# Side-chain changes in a nanobody against a DUF493 protein

The starting design is a 121-residue nanobody modelled against a DUF493 domain-containing protein from Deferribacterales. All structures and outcomes here are computed predictions, and none has been measured experimentally.

Target sequence: MEYPARFTYKMMGDDTESFRDSVNAVFVMKEVLETQERKSSSGKYVSISVTVDVEDYRELRSIYEMISQIEGLKYHL

Starting design: DVQLQESGGGSVQAGGSLTLSCTASGLTSNNHVLGWYRQAPGKERELIATIFSNGLAQYKDSVQGRFIITRDNTGDNTKSTVTLQMNRLKPEDTAVYYCNTLRSSREPDTWGQGTRVTVSS

In silico complex, binder last:
């Protein structure tokens, strides 16, 4: 992948303010280009997609590592 | 219920170093991200560094490469000590420094007294 690159992070987790707080904190220092939310039909989960430009591979990895630490995260791509 | 105590501020000459400390207590498992803010005279408080429970950090461009945020947890995330190592200090770094949690609702509800850093040329 050539950098800078536009990348969309997809995260699914508990539909709670805590999960949203953690997702927002991952990107707080970045200019967010796009955000999409989609709630599950059961209402238990939310899928949040966040699009940002990443400057290099180290940044790409660090964002994934921060995402993996989110309490309430069920799945991410 | 979150309590914040900052310490370690002081006066240094430009090029010097200082280490700030913060004890954050009353945290819940929902408050995984802590940050350092600063407020210069006559300016708004600004977020300059964040740190996750696993030690991953983010920095504002103005401090990247000069400041190092670290975190020490005491078994769970209800109490944490957060440290800001400030190197190659500049007069522009003169401010009151605060630590706090990050929230999606933007502003934290409570603040500590902060710790003052003065950098003279």
């Amino acid at each position: 992948m050539e950098y800078p690159a536009r990348f969309t992070y997809k995260m699914m987790g508990d539909d709670t303010e805590s999960f949203r707080d953690s997702v927002n904190a991952v990107f707080v220092m970045k200019e967010v280009l796009e955000t999409q939310e989609r709630k599950s039909s059961s209402g238990k989960y939310v899928s949040i997609s966040v699009t940002v430009d990443v400057e290099d591979y180290r940044e790409l990895r660090s964002i994934y590592e921060m995402i993996s630490q989110i309490e309430g995260l069920k799945y991410h791509l | 219920d979150v309590q914040l105590q900052e310490s370690g501020g002081g006066s240094v000459q430009a090029g010097g170093s200082l280490t700030l400390s913060c004890t954050a207590s009353g945290l819940t498992s929902n408050n995984h991200v802590l940050g350092w803010y600063r407020q210069a005279p006559g300016k708004e408080r600004e977020l300059i560094a964040t740190i996750f429970s696993n030690g991953l950090a983010q920095y504002k461009d103005s401090v990247q490469g000069r400041f190092i945020i670290t975190r020490d947890n005491t078994g769970d995330n209800t109490k944490s000590t957060v440290t800001l190592q400030m190197n190659r200090l500049k007069p522009e770094d003169t401010a009151v420094y605060y630590c706090n949690t990050l929230r999606s609702s933007r502003e934290p509800d409570t603040w500590g007294q902060g710790t003052r850093v003065t950098v003279s040329s």

Numbering is sequential along each chain, not by an antibody scheme. Residues belong to the binder unless marked as the target's.

The nanobody sits on a mostly helical surface. In CDR3, S104 hydrogen-bonds to target E17 and D21. V33 and L102 rest on target A25, and framework L47 covers target V28 and M29. In CDR2, F52, L56 and Q58 gather around target M66, while N54 meets target Q69.

## Round 1: F52L and S104H

For the F52L/S104H variant, we'd expect stronger binding than for the starting design. The smaller L52 leaves target A25, V26 and M66 for target S22. H104 keeps serine's hydrogen bond to target E17 and backbone bond to target D21, loses the side-chain bond to D21, and adds packing against E17 and target R20. Nearby, N54 gains a hydrogen bond to the backbone of target Q69. Neither change can be credited alone, and both carry forward as the running best.

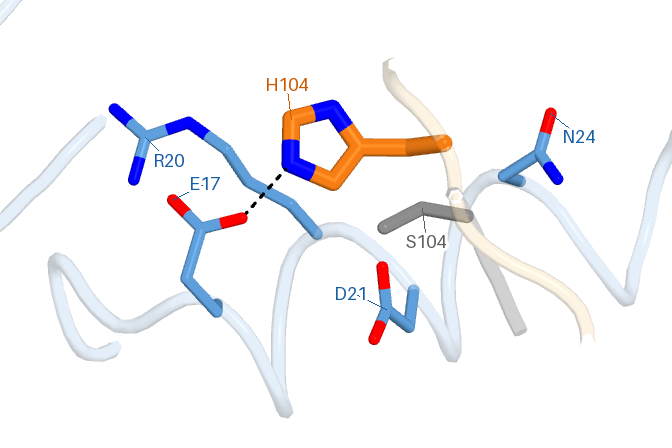
S104H with target E17, R20, D21 and N24; close-ups show old side chains in gray, new ones in orange and target residues in blue. The close-ups each come from a single predicted structure, whose polar contacts are dashed; the text follows the consensus of the predictions, so the two can differ.

## Round 2: N54I

N54I is predicted to weaken binding. In CDR2, isoleucine lies against target Q69 but gives up asparagine's hydrogen bond to that residue's backbone and its contact with target E71. This spot probably prefers a polar side chain, and N54 stays.

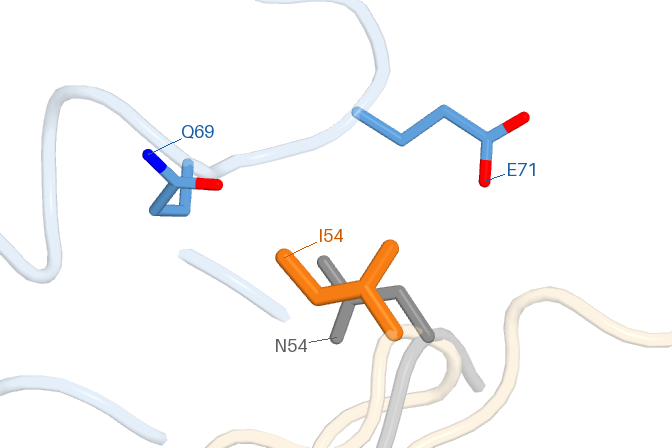
N54I with target Q69 and E71.

## Round 3: H104L

With H104L in place, the binder is expected to bind much worse, and no reliable pose emerges. Leucine offers bulk but cannot replace histidine's hydrogen bond to target E17, a likely handicap on this charged patch. H104 stays.

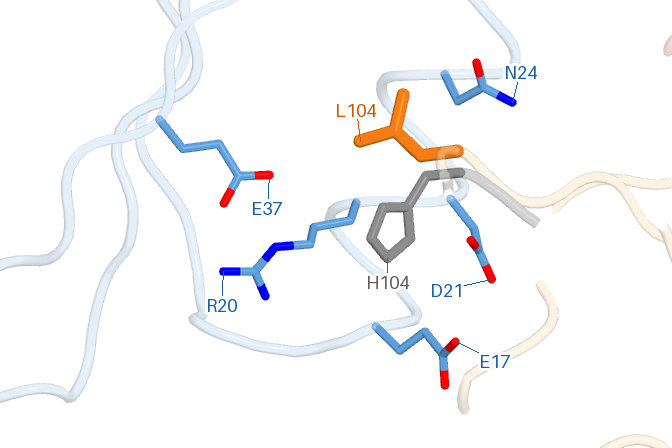
H104L with target E17, R20, D21, N24 and E37.

## Round 4: L52G and L56V

For the L52G/L56V variant, we'd expect far weaker binding than for the running best. The leucines cover target S22, M66 and Q69, and shortening both may strip too much surface from CDR2. The placement becomes uncertain, and neither change can be singled out. Both leucines remain.

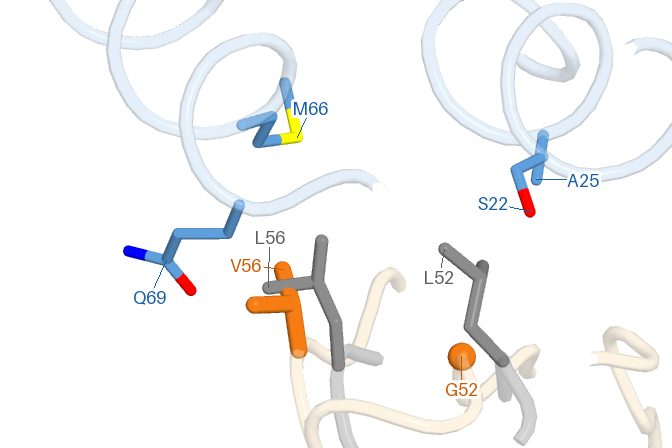
L52G and L56V with target S22, A25, M66 and Q69.

## Round 5: Y59W and H104N

Together, Y59W and H104N appear to compromise predicted binding severely. Y59 only grazes target M29, whereas H104 spans target E17, R20, D21 and N24. Asparagine may be too short for that role, or tryptophan too bulky at the end of CDR2, but no dependable pose is available to tell. Both changes are dropped.

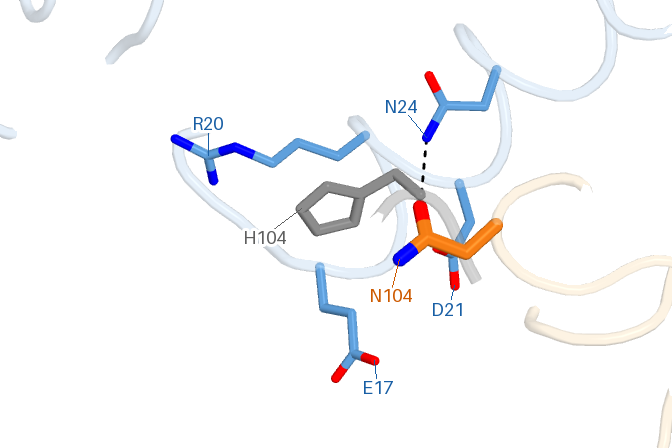
H104N with target E17, R20, D21 and N24.

## Round 6: H32N

With H32N in place, the binder is predicted to bind better. This CDR1 histidine has no lasting target contact, while the compact amide of asparagine hydrogen-bonds to target S22. That bond may outweigh the loss of Q58's bonds to the backbone of target A25 and V26, and of L102's contact with A25. H32N joins the running best.

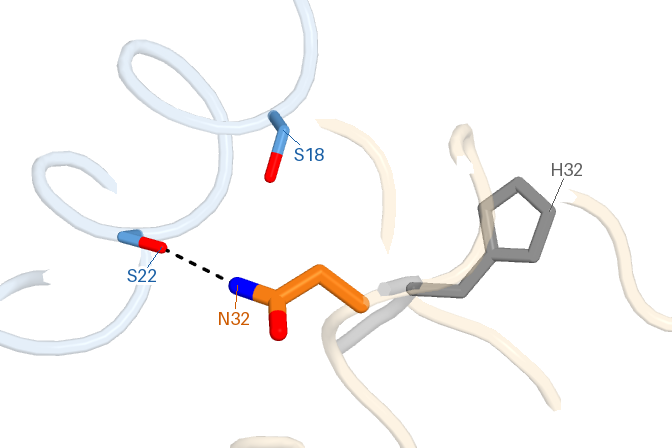
H32N with target S18 and S22.

## Round 7: L56W

For L56W, we'd expect much weaker binding. Tryptophan contacts target M66 and Q69 just as leucine does, but neighbouring L52 loses target S22. The large ring may push CDR2 out of position, despite contacts regained by Q58 and L102. L56 stays.

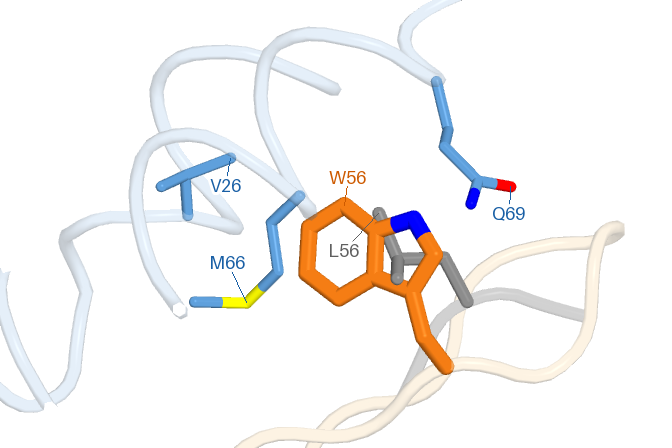
L56W with target V26, M66 and Q69.

## Round 8: L34M

L34M sharply reduces predicted binding. Neither side chain steadily touches the target, yet H104 trades its packing on target E17 and D21 for another hydrogen bond to D21. This CDR1 position usually faces a nanobody's core, so the effect may be indirect, through loop support. L34 stays.

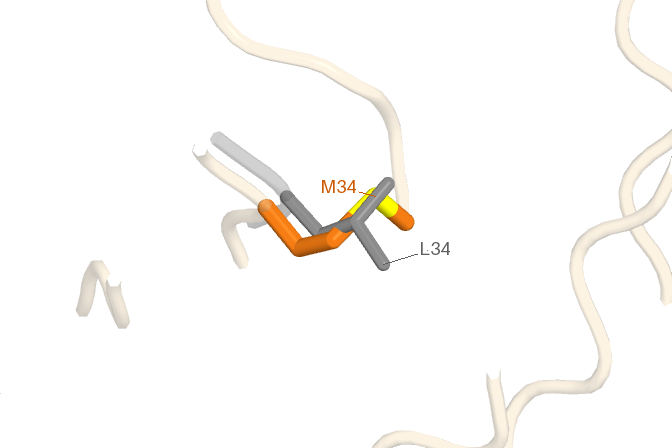
L34M, with no target residue close enough to be drawn.

## Round 9: H104L

With H104L in place, now alongside N32, the binder is again expected to bind far worse. No trustworthy pose replaces histidine's contacts with target E17, R20, D21 and N24. The CDR1 change evidently does not compensate for a nonpolar side chain here, and H104 is retained.

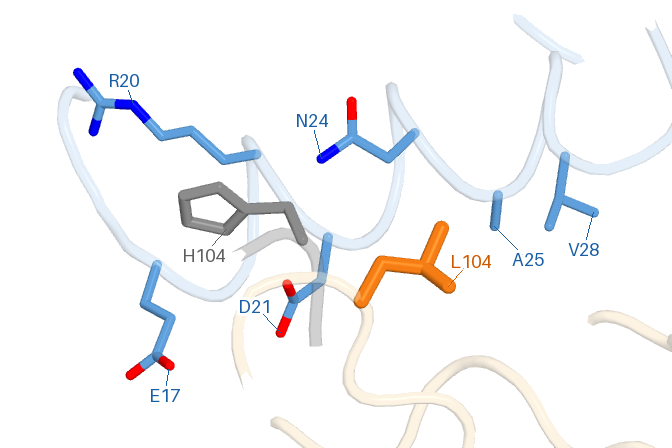
H104L with target E17, R20, D21, N24, A25 and V28.

## Round 10: L56N

For L56N, we'd expect weaker binding than for the running best. Asparagine hydrogen-bonds to target Q69 but gives up leucine's packing against Q69 and the nonpolar target M66. Taken with L56W, this suggests a need for a medium-sized hydrophobic side chain. L56 stays.

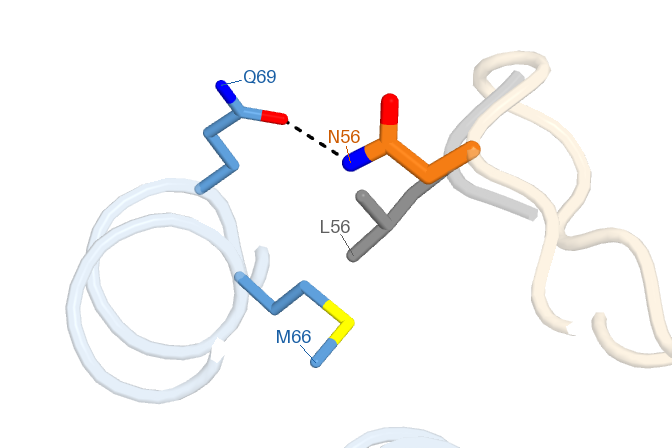
L56N with target M66 and Q69.

## Round 11: N32H and H104S

The paired reversions N32H and H104S are predicted to weaken binding greatly. H32 loses the bond to target S22. S104 hydrogen-bonds to target D21 and touches target N24, but falls short of target E17 and R20. Either loss could contribute, and both changes are discarded.

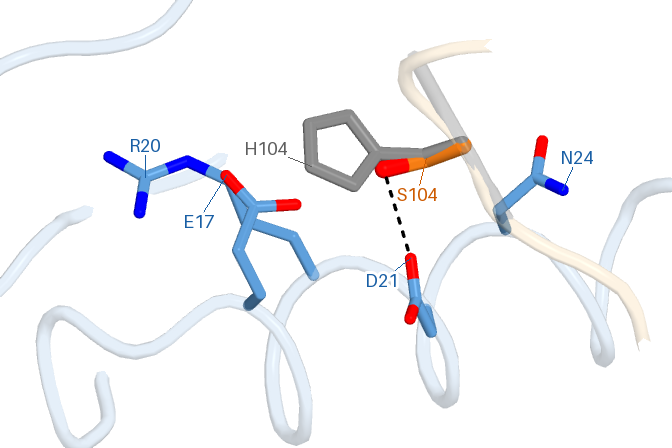
H104S with target E17, R20, D21 and N24.

## Round 12: L102I

With L102I in place, the binder is expected to bind about the same. This CDR3 side chain leaves target V28 and only brushes target D21 and N24. Q58 regains its bonds to the backbone of target A25 and V26, perhaps offsetting the loss. The running best keeps L102.

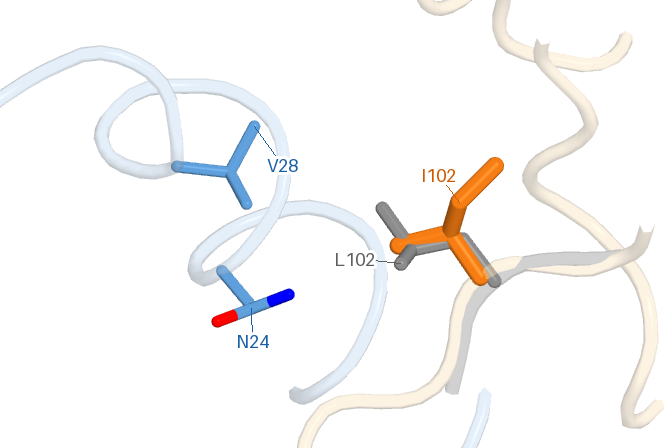
L102I with target N24 and V28.

## Round 13: Y59F

For Y59F, we'd expect far weaker binding. Both rings merely skim target M29, so direct contacts do not explain the drop. N32 loses its bond to target S22 and H104 its packing on target D21, hinting that the tyrosine hydroxyl helps maintain the binder's shape. Y59 stays.

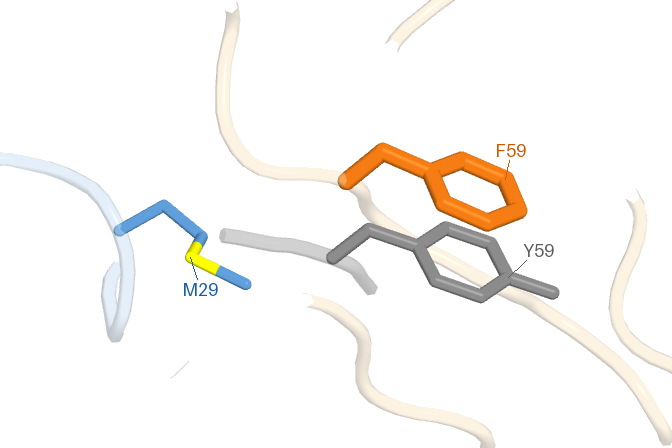
Y59F with target M29.

## Round 14: S105D

S105D appears to boost predicted binding. Serine makes only slight contact with target E17, and aspartate puts a like charge near it, which would ordinarily repel. Meanwhile, R103 gains packing against target D21 and H104 loses packing against E17. Aspartate may help arrange CDR3, though its own contact does not explain the gain. S105D joins the running best.

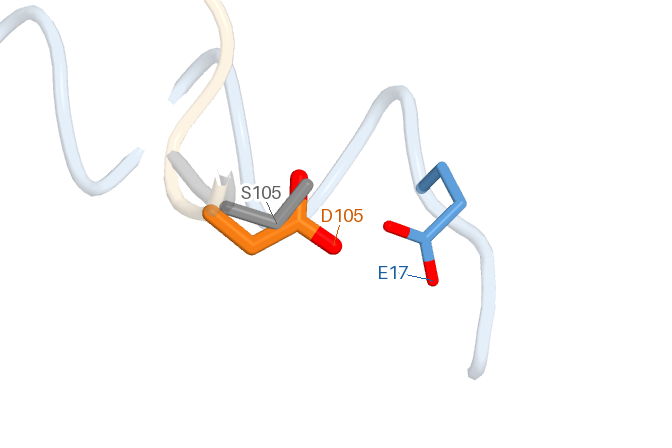
S105D with target E17.

## Round 15: S53R and H104S

With S53R and H104S in place, the binder is expected to bind worse. S53 in CDR2 lightly touches target E71, but arginine finds no steady partner despite its opposite charge. S104 again loses target E17 and R20. The two effects cannot be separated, and neither change is kept.

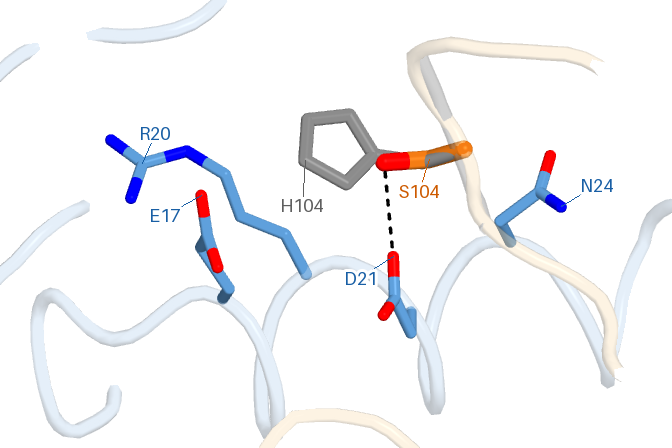
H104S with target E17, R20, D21 and N24.

## Round 16: S29Y

For S29Y, we'd expect binding on par with the running best's. In CDR1, serine hardly reaches target S18, whereas tyrosine lies against it and hydrogen-bonds to target D21. N32 loses its bond to target S22, so the gains and loss may cancel. S29 stays.

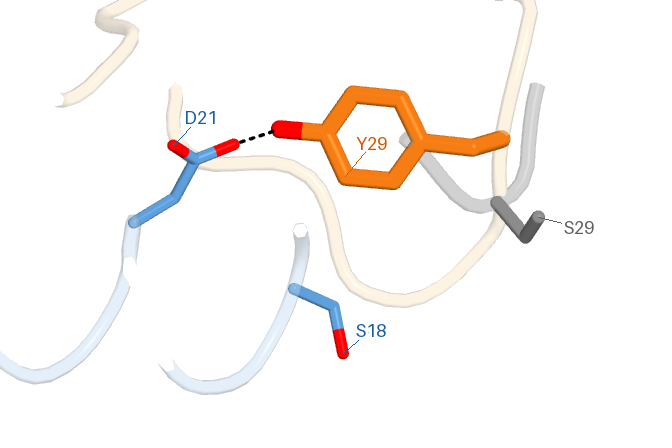
S29Y with target S18 and D21.

## Round 17: V33L and H104P

V33L and H104P together are predicted to compromise binding severely, leaving no credible pose. Leucine may crowd valine's place against target D21 and A25. Proline lacks both histidine's polar ring and a backbone NH, and may disrupt the bonds to target E17 and D21. Either could be responsible, and both are dropped.

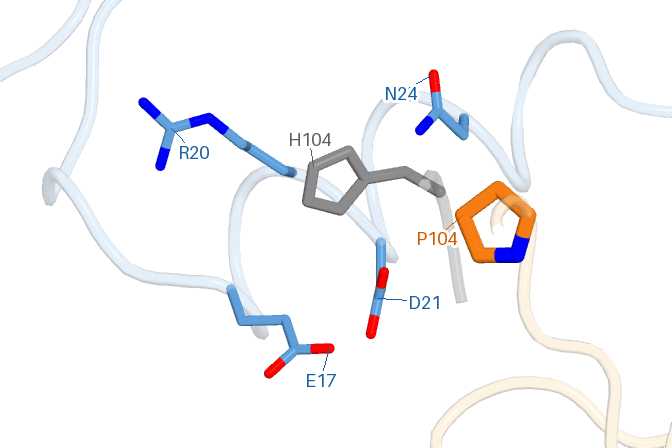
H104P with target E17, R20, D21 and N24.

## The resulting design

The overall best comes from round 14 and carries H32N, F52L, S104H and S105D. It has a confidently modelled interface and is predicted to bind far better than the starting design.

Final design: DVQLQESGGGSVQAGGSLTLSCTASGLTSNNNVLGWYRQAPGKERELIATILSNGLAQYKDSVQGRFIITRDNTGDNTKSTVTLQMNRLKPEDTAVYYCNTLRHDREPDTWGQGTRVTVSS

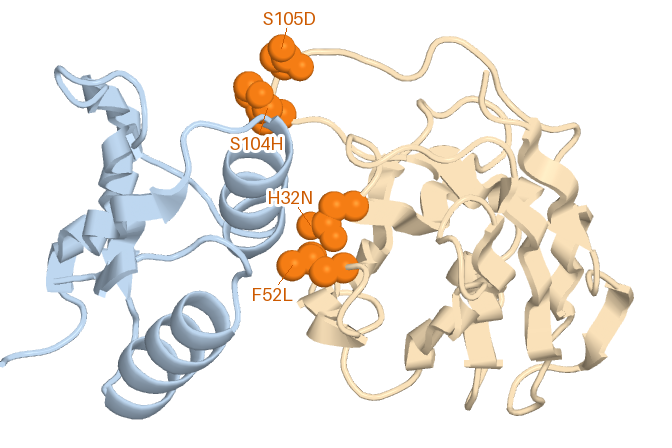
The final complex, with the target in pale blue, the binder in pale orange and side chains that differ from the start as orange spheres.

## What this target wants from a binder

At the charged patch around target E17, R20 and D21, the predictions favor histidine at 104, which combines hydrogen bonding with broad packing. Beside it, R103 forms salt bridges with target E17 and D21, and aspartate is preferred to serine at 105 despite the nearby like charge.

Asparagine is favored at 32 and 54, bonding to target S22 and the backbone of target Q69. Medium-sized hydrophobic side chains supply much of the remaining contact: V33 on target D21 and A25, L52 on target S22, L56 on target M66 and Q69, and L47 and L102 on target V28. Q58 adds cover over target V26 and M66.

The predictions argue against leucine at 104, isoleucine at 54, tryptophan or asparagine at 56, and shortening 52 and 56 together. They also favor leaving L34 and Y59 alone, since even conservative changes there are costly although neither makes much contact with the target.